# Tuning an antibody Fv against an Aphanizomenonaceae methyltransferase

The target is a class I SAM-dependent methyltransferase from Aphanizomenonaceae, possibly just one domain of it.

Target sequence: MTNSLTYREYFDIVVVFGVLHHLDDIEAEKLFKLAHTALKPGGRLVAVENCYTDNQSPIARWIISKDRGQNVRDEKGYLNLGYNLFPPPHTSCNIRHDLLRIPYTHIIIESIKPD

Starting heavy (HC) and light (LC) chains, each numbered sequentially: VH: QVQLQQSGPGLVKPSGTLSLTCAVSGASISSNAYWSWVRQSPGRGLEWIGGISAFGITTYSPSLKSRVTMSVDQPKNQFSLHLTSVTAADTAVYYCARWQYPDQYWGQGTLVTVSS VL: DIQLTQSPSSLSVSVGDRVTITCRASQAVNKNLAWYQQKPGKAPKLLLYAADSLQSGVPSRFSGSGSGTDFTLTISSLQPEDFATYYCQHYHRGIFFGGGTKVEIK

In silico complex, binder last:
Amino acid sequence: MTNSLTYREYFDIVVVFGVLHHLDDIEAEKLFKLAHTALKPGGRLVAVENCYTDNQSPIARWIISKDRGQNVRDEKGYLNLGYNLFPPPHTSCNIRHDLLRIPYTHIIIESIKPD
Amino acid sequence: QVQLQQSGPGLVKPSGTLSLTCAVSGASISSNAYWSWVRQSPGRGLEWIGGISAFGITTYSPSLKSRVTMSVDQPKNQFSLHLTSVTAADTAVYYCARWQYPDQYWGQGTLVTVSS
Amino acid sequence: DIQLTQSPSSLSVSVGDRVTITCRASQAVNKNLAWYQQKPGKAPKLLLYAADSLQSGVPSRFSGSGSGTDFTLTISSLQPEDFATYYCQHYHRGIFFGGGTKVEIK
């Protein structure tokens, strides 16, 4: 993460694909701050991550547990990371078990920068 | 033992400003949570008014946005609601709440009556 | 805004009955839907979140189902302490409550 270059209110969308589960909470907060700064008001952050769930296929859970990322979280863990910058009315998620042909679980998080 | 204690006047004159404060104990207001206000009246049911994060990011119900402001007082560990230009339609029980998905803590409720 | 319509608005039931309450959203909310119980003079109490996830401390006789626009709260065997008003609430691009369903003793 670079501290020397910052875009301000430049993007309509920021996409984070497979990144948060490699980041601890401090690093993830820095990522949310960068995305928030870079987004136009009303712009959106979309994050797609592997995810643990209570109802998940045991095969899917086992496969996800082999991921090299040390910060795979459940739904609560991912959603709470950004609440200070993307509060609940502007943050939603969708849990998917069908984005790969193998048993696997993703969370798709959509966070909208308030006006 | 997170507890939310509400305070503020229970009677407000029409066209005046409704002001309520929620004091938080058992947790810091600067924690990663969403500090919100909800009201309930016989005619309108439960209605989310808005909320504020510890970073000062506010979100307001579209129907109330033009009349509502919220603030956090970190030294006092409190957050507040201000609703301007009130009418009889704003008579309701007002609740403050802490939301940290999925956990919720609610204040005791304050009946605010808008009457001359 | 995404509106929520609950039905029925009230029902009279007996202890032990299976109770089903429905909530319909005017647009899809995925699984971003919660159910609350409220007794007179008390703040609402969260029962379920994410459409079907049971909140800590809530009895297992409460369950939820649905995704998208159509949602159901079920009480498998009504207990005396379950007489209350029940609300659905979505948190998808906003926060809005349903009109409530009063469950009262027959």

Every structure and binding effect here is computed rather than measured.

## 1. LC Ile95Tyr

Predicted binding strength for LC Ile95Tyr seems level with the parent sequence. Ile95, in CDR-L3, rests against target Pro89, and tyrosine does the same without finding another partner. The substitution is not kept.

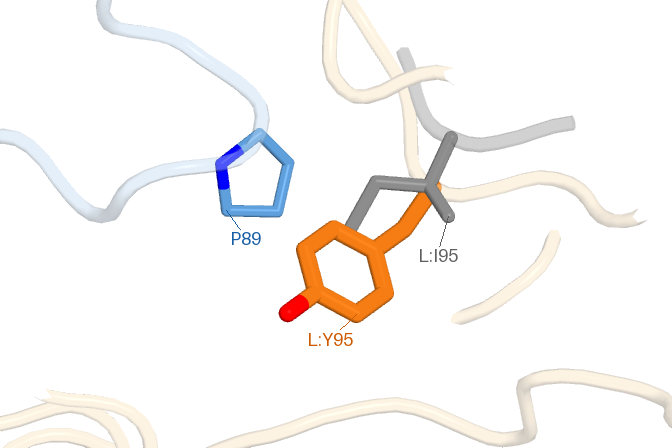
LC Ile95Tyr beside target Pro89, with the old side chain gray, the new one orange and target residues blue. Throughout, dashed lines are the polar contacts of just the one model drawn; the text counts only contacts that most of the models share.

## 2. HC Pro102Leu

For HC Pro102Leu, the model expects binding to fall. Both side chains touch target Lys76, but neighboring HC Tyr101 loses its backbone hydrogen bond to target Asn80, and HC Thr59 leaves target Pro87. Proline's rigid ring may help hold CDR-H3 in shape, and it stays.

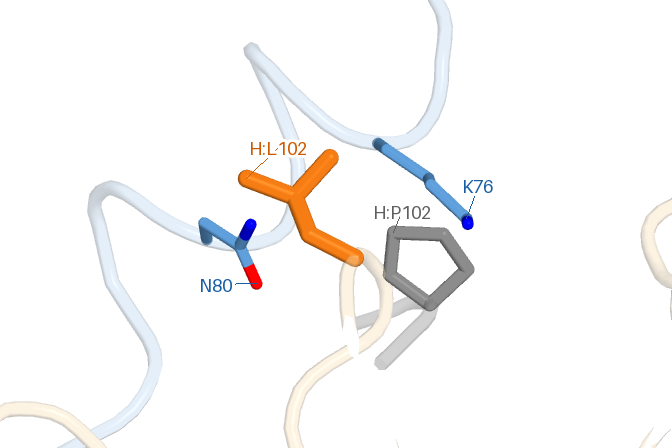
HC Pro102Leu near target Lys76 and Asn80, with the old binder overlaid on the new pose.

## 3. HC Ser53Ile

Under HC Ser53Ile, predicted affinity moves sharply downward. Ser53, in CDR-H2, sits against target Asn84 and hydrogen-bonds to its backbone. Isoleucine is bulkier and has no hydroxyl to offer, which is a plausible cause, though this variant's structure is too uncertain to show its contacts. Serine remains.

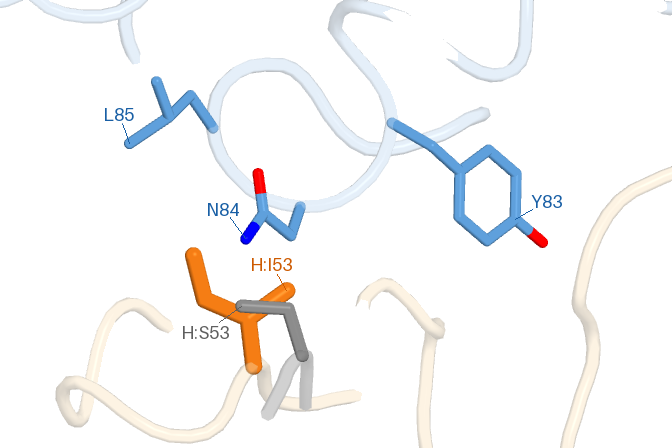
HC Ser53Ile with target Tyr83, Asn84 and Leu85.

## 4. HC Ala54Gly

Scored against the target, HC Ala54Gly shows essentially no change in predicted affinity. Alanine only grazes target Asn84, while glycine makes a backbone hydrogen bond to it. Added flexibility in CDR-H2 might offset that bond. The parent sequence keeps alanine.

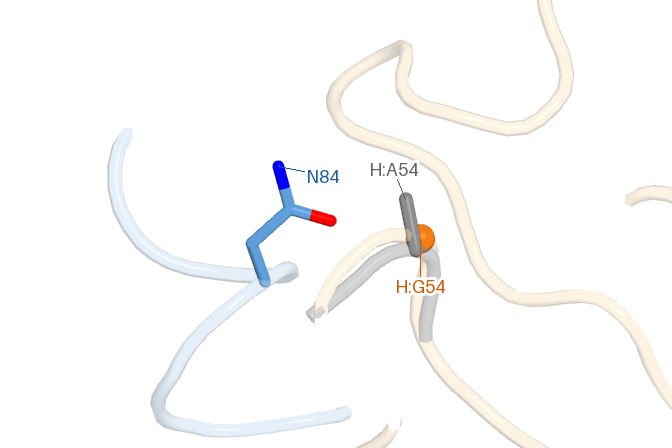
HC Ala54Gly next to target Asn84.

## 5. LC Ile95Phe

Binding for LC Ile95Phe is predicted to be stronger than for the parent sequence. Where isoleucine meets only target Pro89, phenylalanine also reaches Pro88, and LC His92 settles against target Ser92. Aromatic rings pack well on proline, but since tyrosine gives no gain, this spot seems to prefer a ring without the hydroxyl. Phe95 joins the parent sequence.

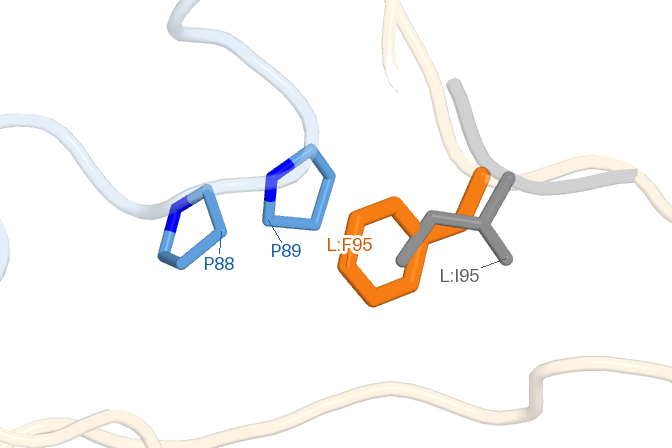
LC Ile95Phe alongside target Pro88 and Pro89.

## 6. LC Asn30Tyr

With LC Asn30Tyr, the model expects binding to rise. This CDR-L1 position lies against target strand residue Asn94 before and after, while HC Asn32 gives up a hydrogen bond to the backbone of target Asn84. The broader ring may cover Asn94 better, but the contacts alone do not explain the gain. Tyr30 is carried forward.

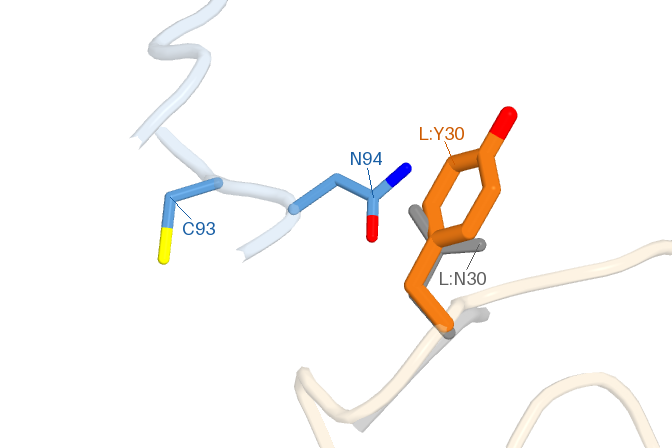
LC Asn30Tyr by target Cys93 and Asn94.

## 7. HC Ser53Asp

HC Ser53Asp sends computed affinity steeply downward. Aspartate loses serine's hold on target Asn84 and lies against Pro87 as the binder shifts. HC Asn32 trades its hydrogen bonds to target Asn80 and Asn84 for one to Glu29, and HC Tyr34 leaves target Pro88. HC Phe55 now meets target His36 and LC Asn32 bonds to target Tyr83, but these do not compensate.

Aspartate's carboxylate cannot donate a hydrogen bond as serine's hydroxyl can, and its charge is probably costly to bury. Serine stays.

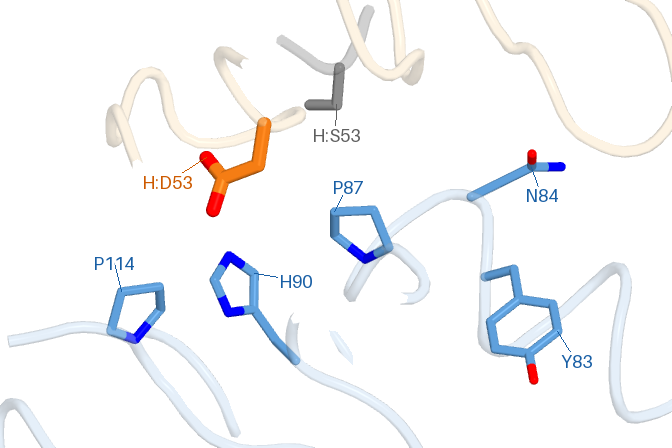
HC Ser53Asp amid target Tyr83, Asn84, Pro87, His90 and Pro114.

## 8. HC Ile57Val

The HC Ile57Val variant brings no real change in modelled affinity. Valine preserves this CDR-H2 position's packing on target Pro87 and Pro114 and also touches Leu85. Either branched hydrophobic residue appears adequate, and isoleucine is retained.

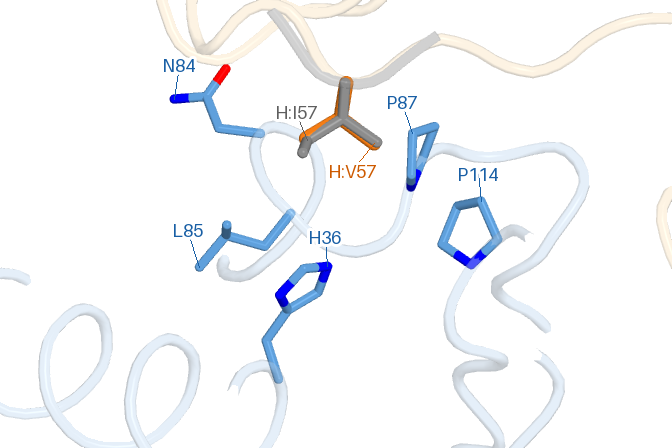
HC Ile57Val with target His36, Asn84, Leu85, Pro87 and Pro114.

## 9. LC Gly94Thr

Predicted binding for LC Gly94Thr comes out weaker than for the parent sequence. Gly94 makes a backbone-to-backbone hydrogen bond with target Pro89, which threonine hardly reaches. LC Arg93 takes over that bond, but LC Asn32 and LC His92 lose interactions with target Ser92, and HC Phe55 leaves target Glu29. Glycine probably permits a close CDR-L3 approach that a branched side chain disturbs, and it is kept.

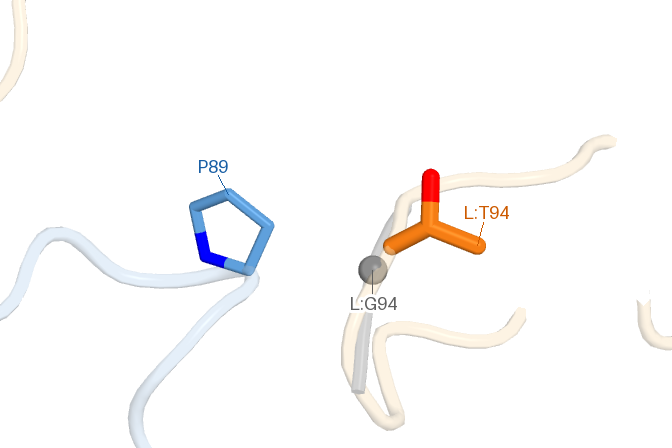
LC Gly94Thr at target Pro89.

## 10. LC Tyr91Asn

For LC Tyr91Asn, the model expects binding to strengthen. The CDR-L3 tyrosine only brushes target Pro88, Thr91 and Ser92, whereas asparagine hydrogen-bonds to the backbone of Pro88 and Thr91. A compact amide seems better suited to these exposed backbone groups.

The gain comes even though LC Phe95 leaves target Pro88, LC Arg93 leaves target Ile112, and HC Asn32 loses its bond to the backbone of target Asn80. Asn91 enters the parent sequence.

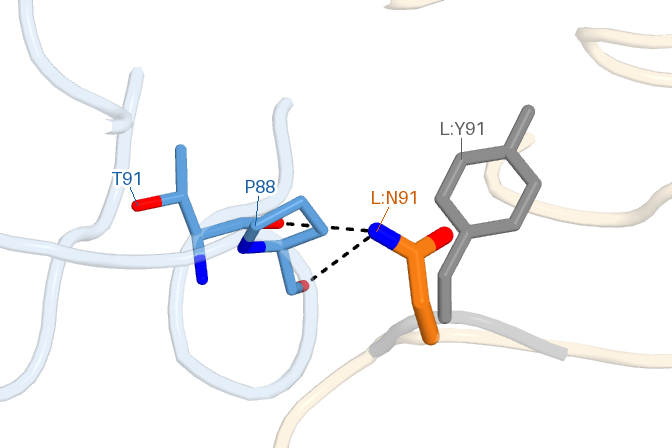
LC Tyr91Asn facing target Pro88 and Thr91.

## 11. HC Asn32Trp

Under HC Asn32Trp, predicted affinity scarcely moves. This CDR-H1 position exchanges a hydrogen bond to target Asn84 for packing on Leu81 and Asn84. The polar and nonpolar options look about equal in value, so asparagine stays.

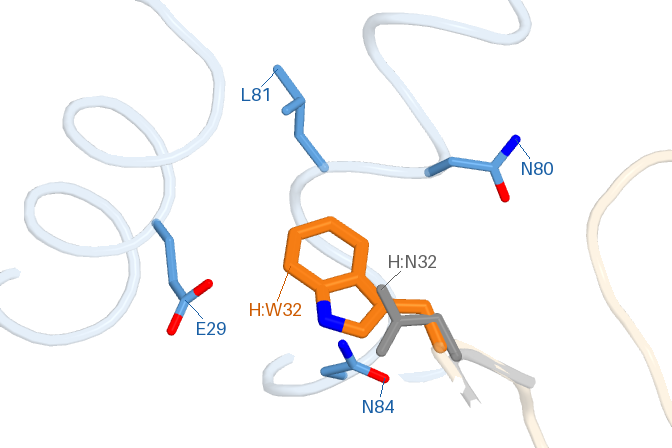
HC Asn32Trp among target Glu29, Asn80, Leu81 and Asn84.

## 12. HC Phe55Tyr

HC Phe55Tyr scores as about neutral for predicted affinity. Phe55, in CDR-H2, lies across target helix residues Glu29, Lys33, Asn84 and Leu85. Tyrosine keeps all but Glu29, and its hydroxyl finds no hydrogen bond on the target. The substitution is dropped.

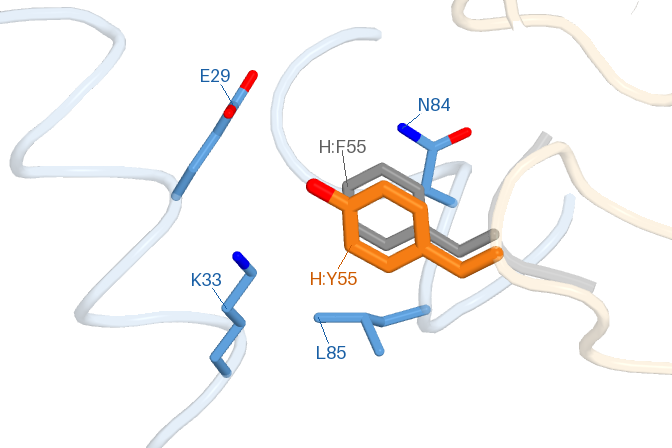
HC Phe55Tyr against target Glu29, Lys33, Asn84 and Leu85.

## 13. LC Tyr30His

Computed binding strength for LC Tyr30His seems on a par with the parent sequence. Histidine packs on target Asn94 as tyrosine does, while HC Ile57 swaps target Pro114 for Leu85. This supports the idea that a flat ring is what helps at position 30. Tyrosine remains.

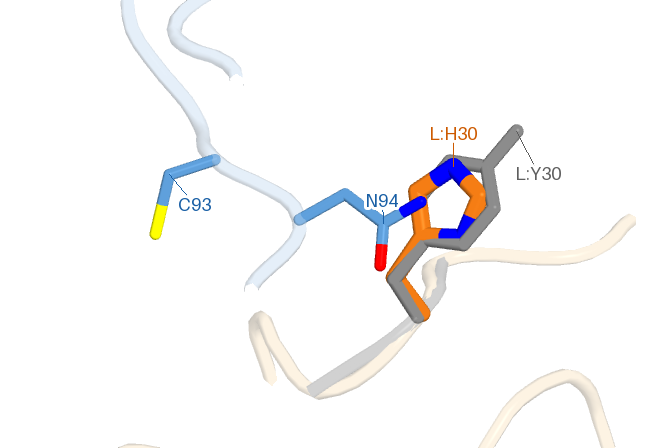
LC Tyr30His near target Cys93 and Asn94.

## 14. HC Tyr101Thr

With HC Tyr101Thr, binding is expected to weaken. The CDR-H3 tyrosine hydrogen-bonds to target Glu75 and lies along Glu75, Lys76, Leu79 and Tyr83. Threonine keeps the backbone bond to target Asn80 and adds a hydrogen bond to Tyr83, and LC Phe95 regains target Pro88. Still, the broad helix packing and the Glu75 bond are gone, probably because threonine is too short. Tyr101 is retained.

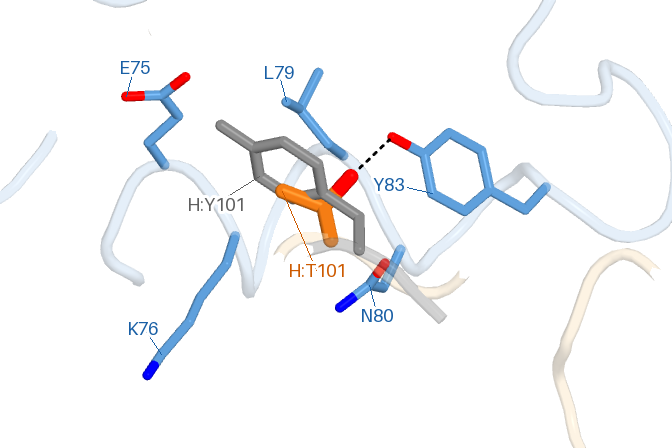
HC Tyr101Thr with target Glu75, Lys76, Leu79, Asn80 and Tyr83.

## 15. HC Tyr34Met

Under HC Tyr34Met, modelled affinity moves downward. Tyr34, in CDR-H1, spans target Pro87, Pro88 and Pro89. Methionine misses Pro87, and HC Thr59 loses touch with target His90 and Pro114. A flexible chain likely covers this run of prolines less well than a rigid ring. Tyrosine stays.

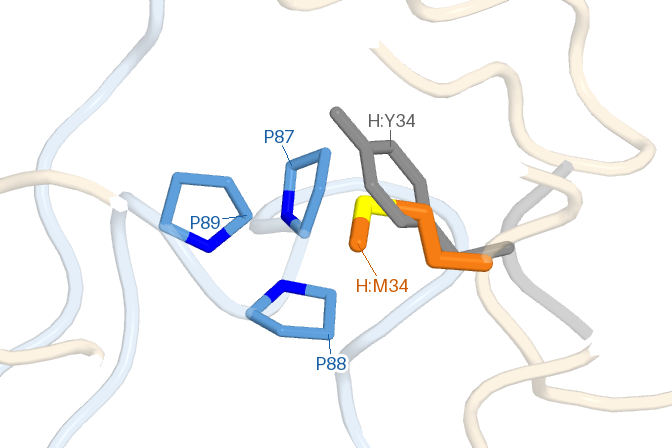
HC Tyr34Met beside target Pro87, Pro88 and Pro89.

## 16. LC Phe95Val

Scored against the target, LC Phe95Val shows a loss in predicted affinity. Valine still touches target Pro89, and HC Trp99 and LC Arg93 even pick up target Pro88 and Ile112, respectively. The contacts do not explain the loss, though valine, like the original isoleucine, presumably offers proline less surface than phenylalanine does. Phe95 remains.

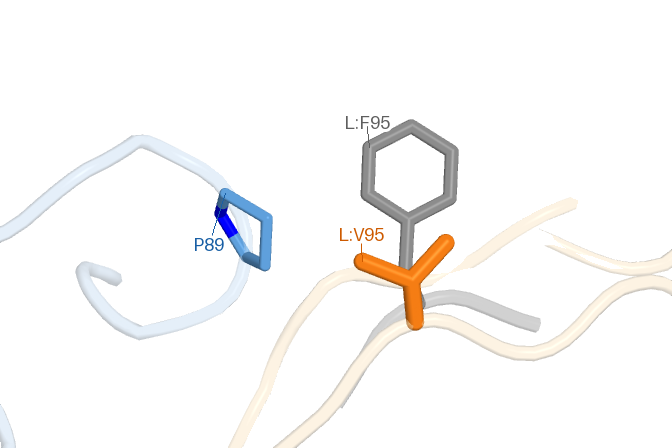
LC Phe95Val next to target Pro89.

## 17. HC Ser53Thr

Binding strength for HC Ser53Thr is predicted to match the parent sequence. Threonine preserves both the packing on target Asn84 and the bond to its backbone, and adds contact with Pro87. HC Asn32 regains its bond to the backbone of target Asn80, and HC Ile57 touches target Leu85. Set beside isoleucine and aspartate, this suggests that the position needs a small, neutral side chain with a hydroxyl. Serine is kept.

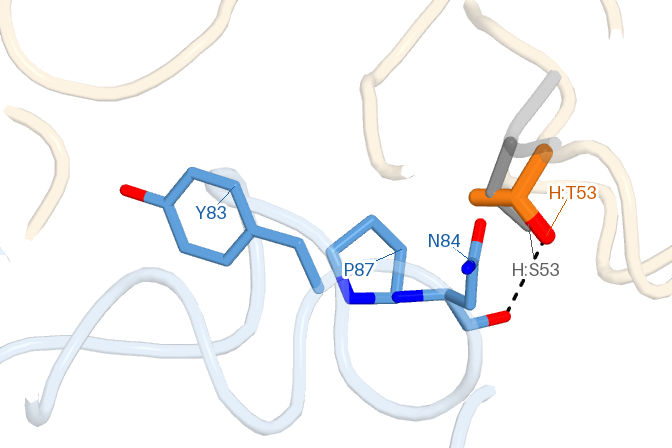
HC Ser53Thr by target Tyr83, Asn84 and Pro87.

## 18. HC Phe55Trp

For HC Phe55Trp, the model expects binding to hold. Tryptophan covers the same target residues as phenylalanine, namely Glu29, Lys33, Asn84 and Leu85, while HC Ile57 gains target Leu85. This surface appears to accept different aromatic rings without rewarding extra size. Phenylalanine stays.

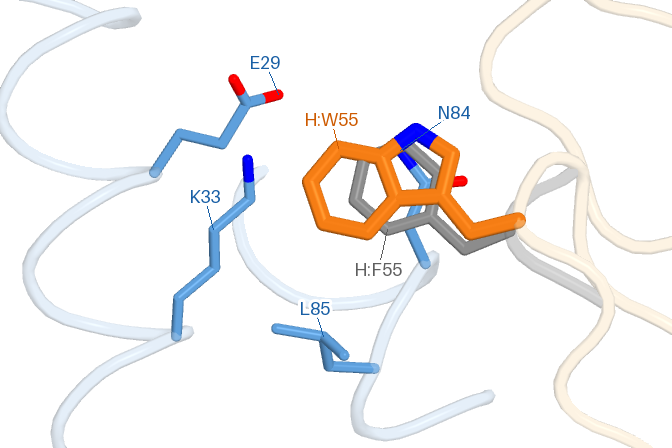
HC Phe55Trp across target Glu29, Lys33, Asn84 and Leu85.

## The final design

The best design carries LC Ile95Phe, LC Asn30Tyr and LC Tyr91Asn, with HC unchanged. It is predicted to bind far better than the starting design, and its interface is modelled with confidence.

Final sequences: VH: QVQLQQSGPGLVKPSGTLSLTCAVSGASISSNAYWSWVRQSPGRGLEWIGGISAFGITTYSPSLKSRVTMSVDQPKNQFSLHLTSVTAADTAVYYCARWQYPDQYWGQGTLVTVSS VL: DIQLTQSPSSLSVSVGDRVTITCRASQAVYKNLAWYQQKPGKAPKLLLYAADSLQSGVPSRFSGSGSGTDFTLTISSLQPEDFATYYCQHNHRGFFFGGGTKVEIK

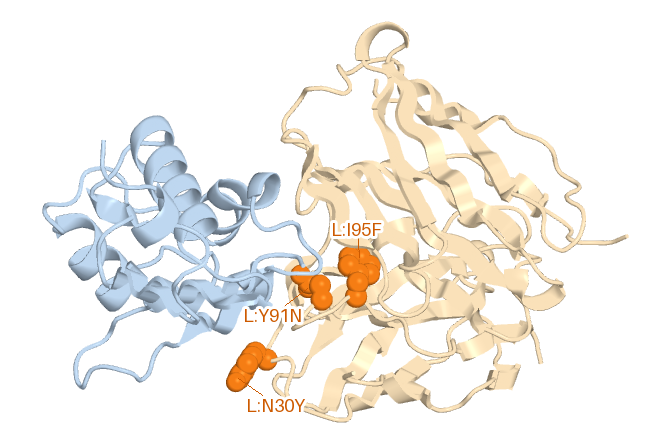
The final complex, with the target pale blue, the binder pale orange and side chains that differ from the start as orange spheres.

## What this target wants from a binder

At the target loop from Pro87 to Pro89, the predictions favor aromatic packing from HC Tyr34 and LC Phe95, together with backbone recognition by LC Asn91 and LC Gly94. Along the target helix from Glu75 to Leu85, they favor a long tyrosine at HC 101, proline at HC 102, and serine or threonine at HC 53. Against target Asn94, they favor a tyrosine or histidine ring at LC 30.

There is more freedom at HC 55, where phenylalanine, tyrosine and tryptophan fare alike, and HC 32, 54 and 57 each tolerate the alternative tried. The model also shows HC Trp48 on target Pro89, LC Tyr49 bonded to target Lys76, and LC Arg93 in a salt bridge with target Glu110, though close to the like charge of Arg44. None of these binder positions is tested by substitution.

Above all, the predictions argue against a bulky hydrophobic or acidic residue at HC 53. They also disfavor replacing the rings at HC 34, HC 101 and LC 95 with smaller nonaromatic side chains, or giving up HC Pro102 and LC Gly94, which likely shape their loops.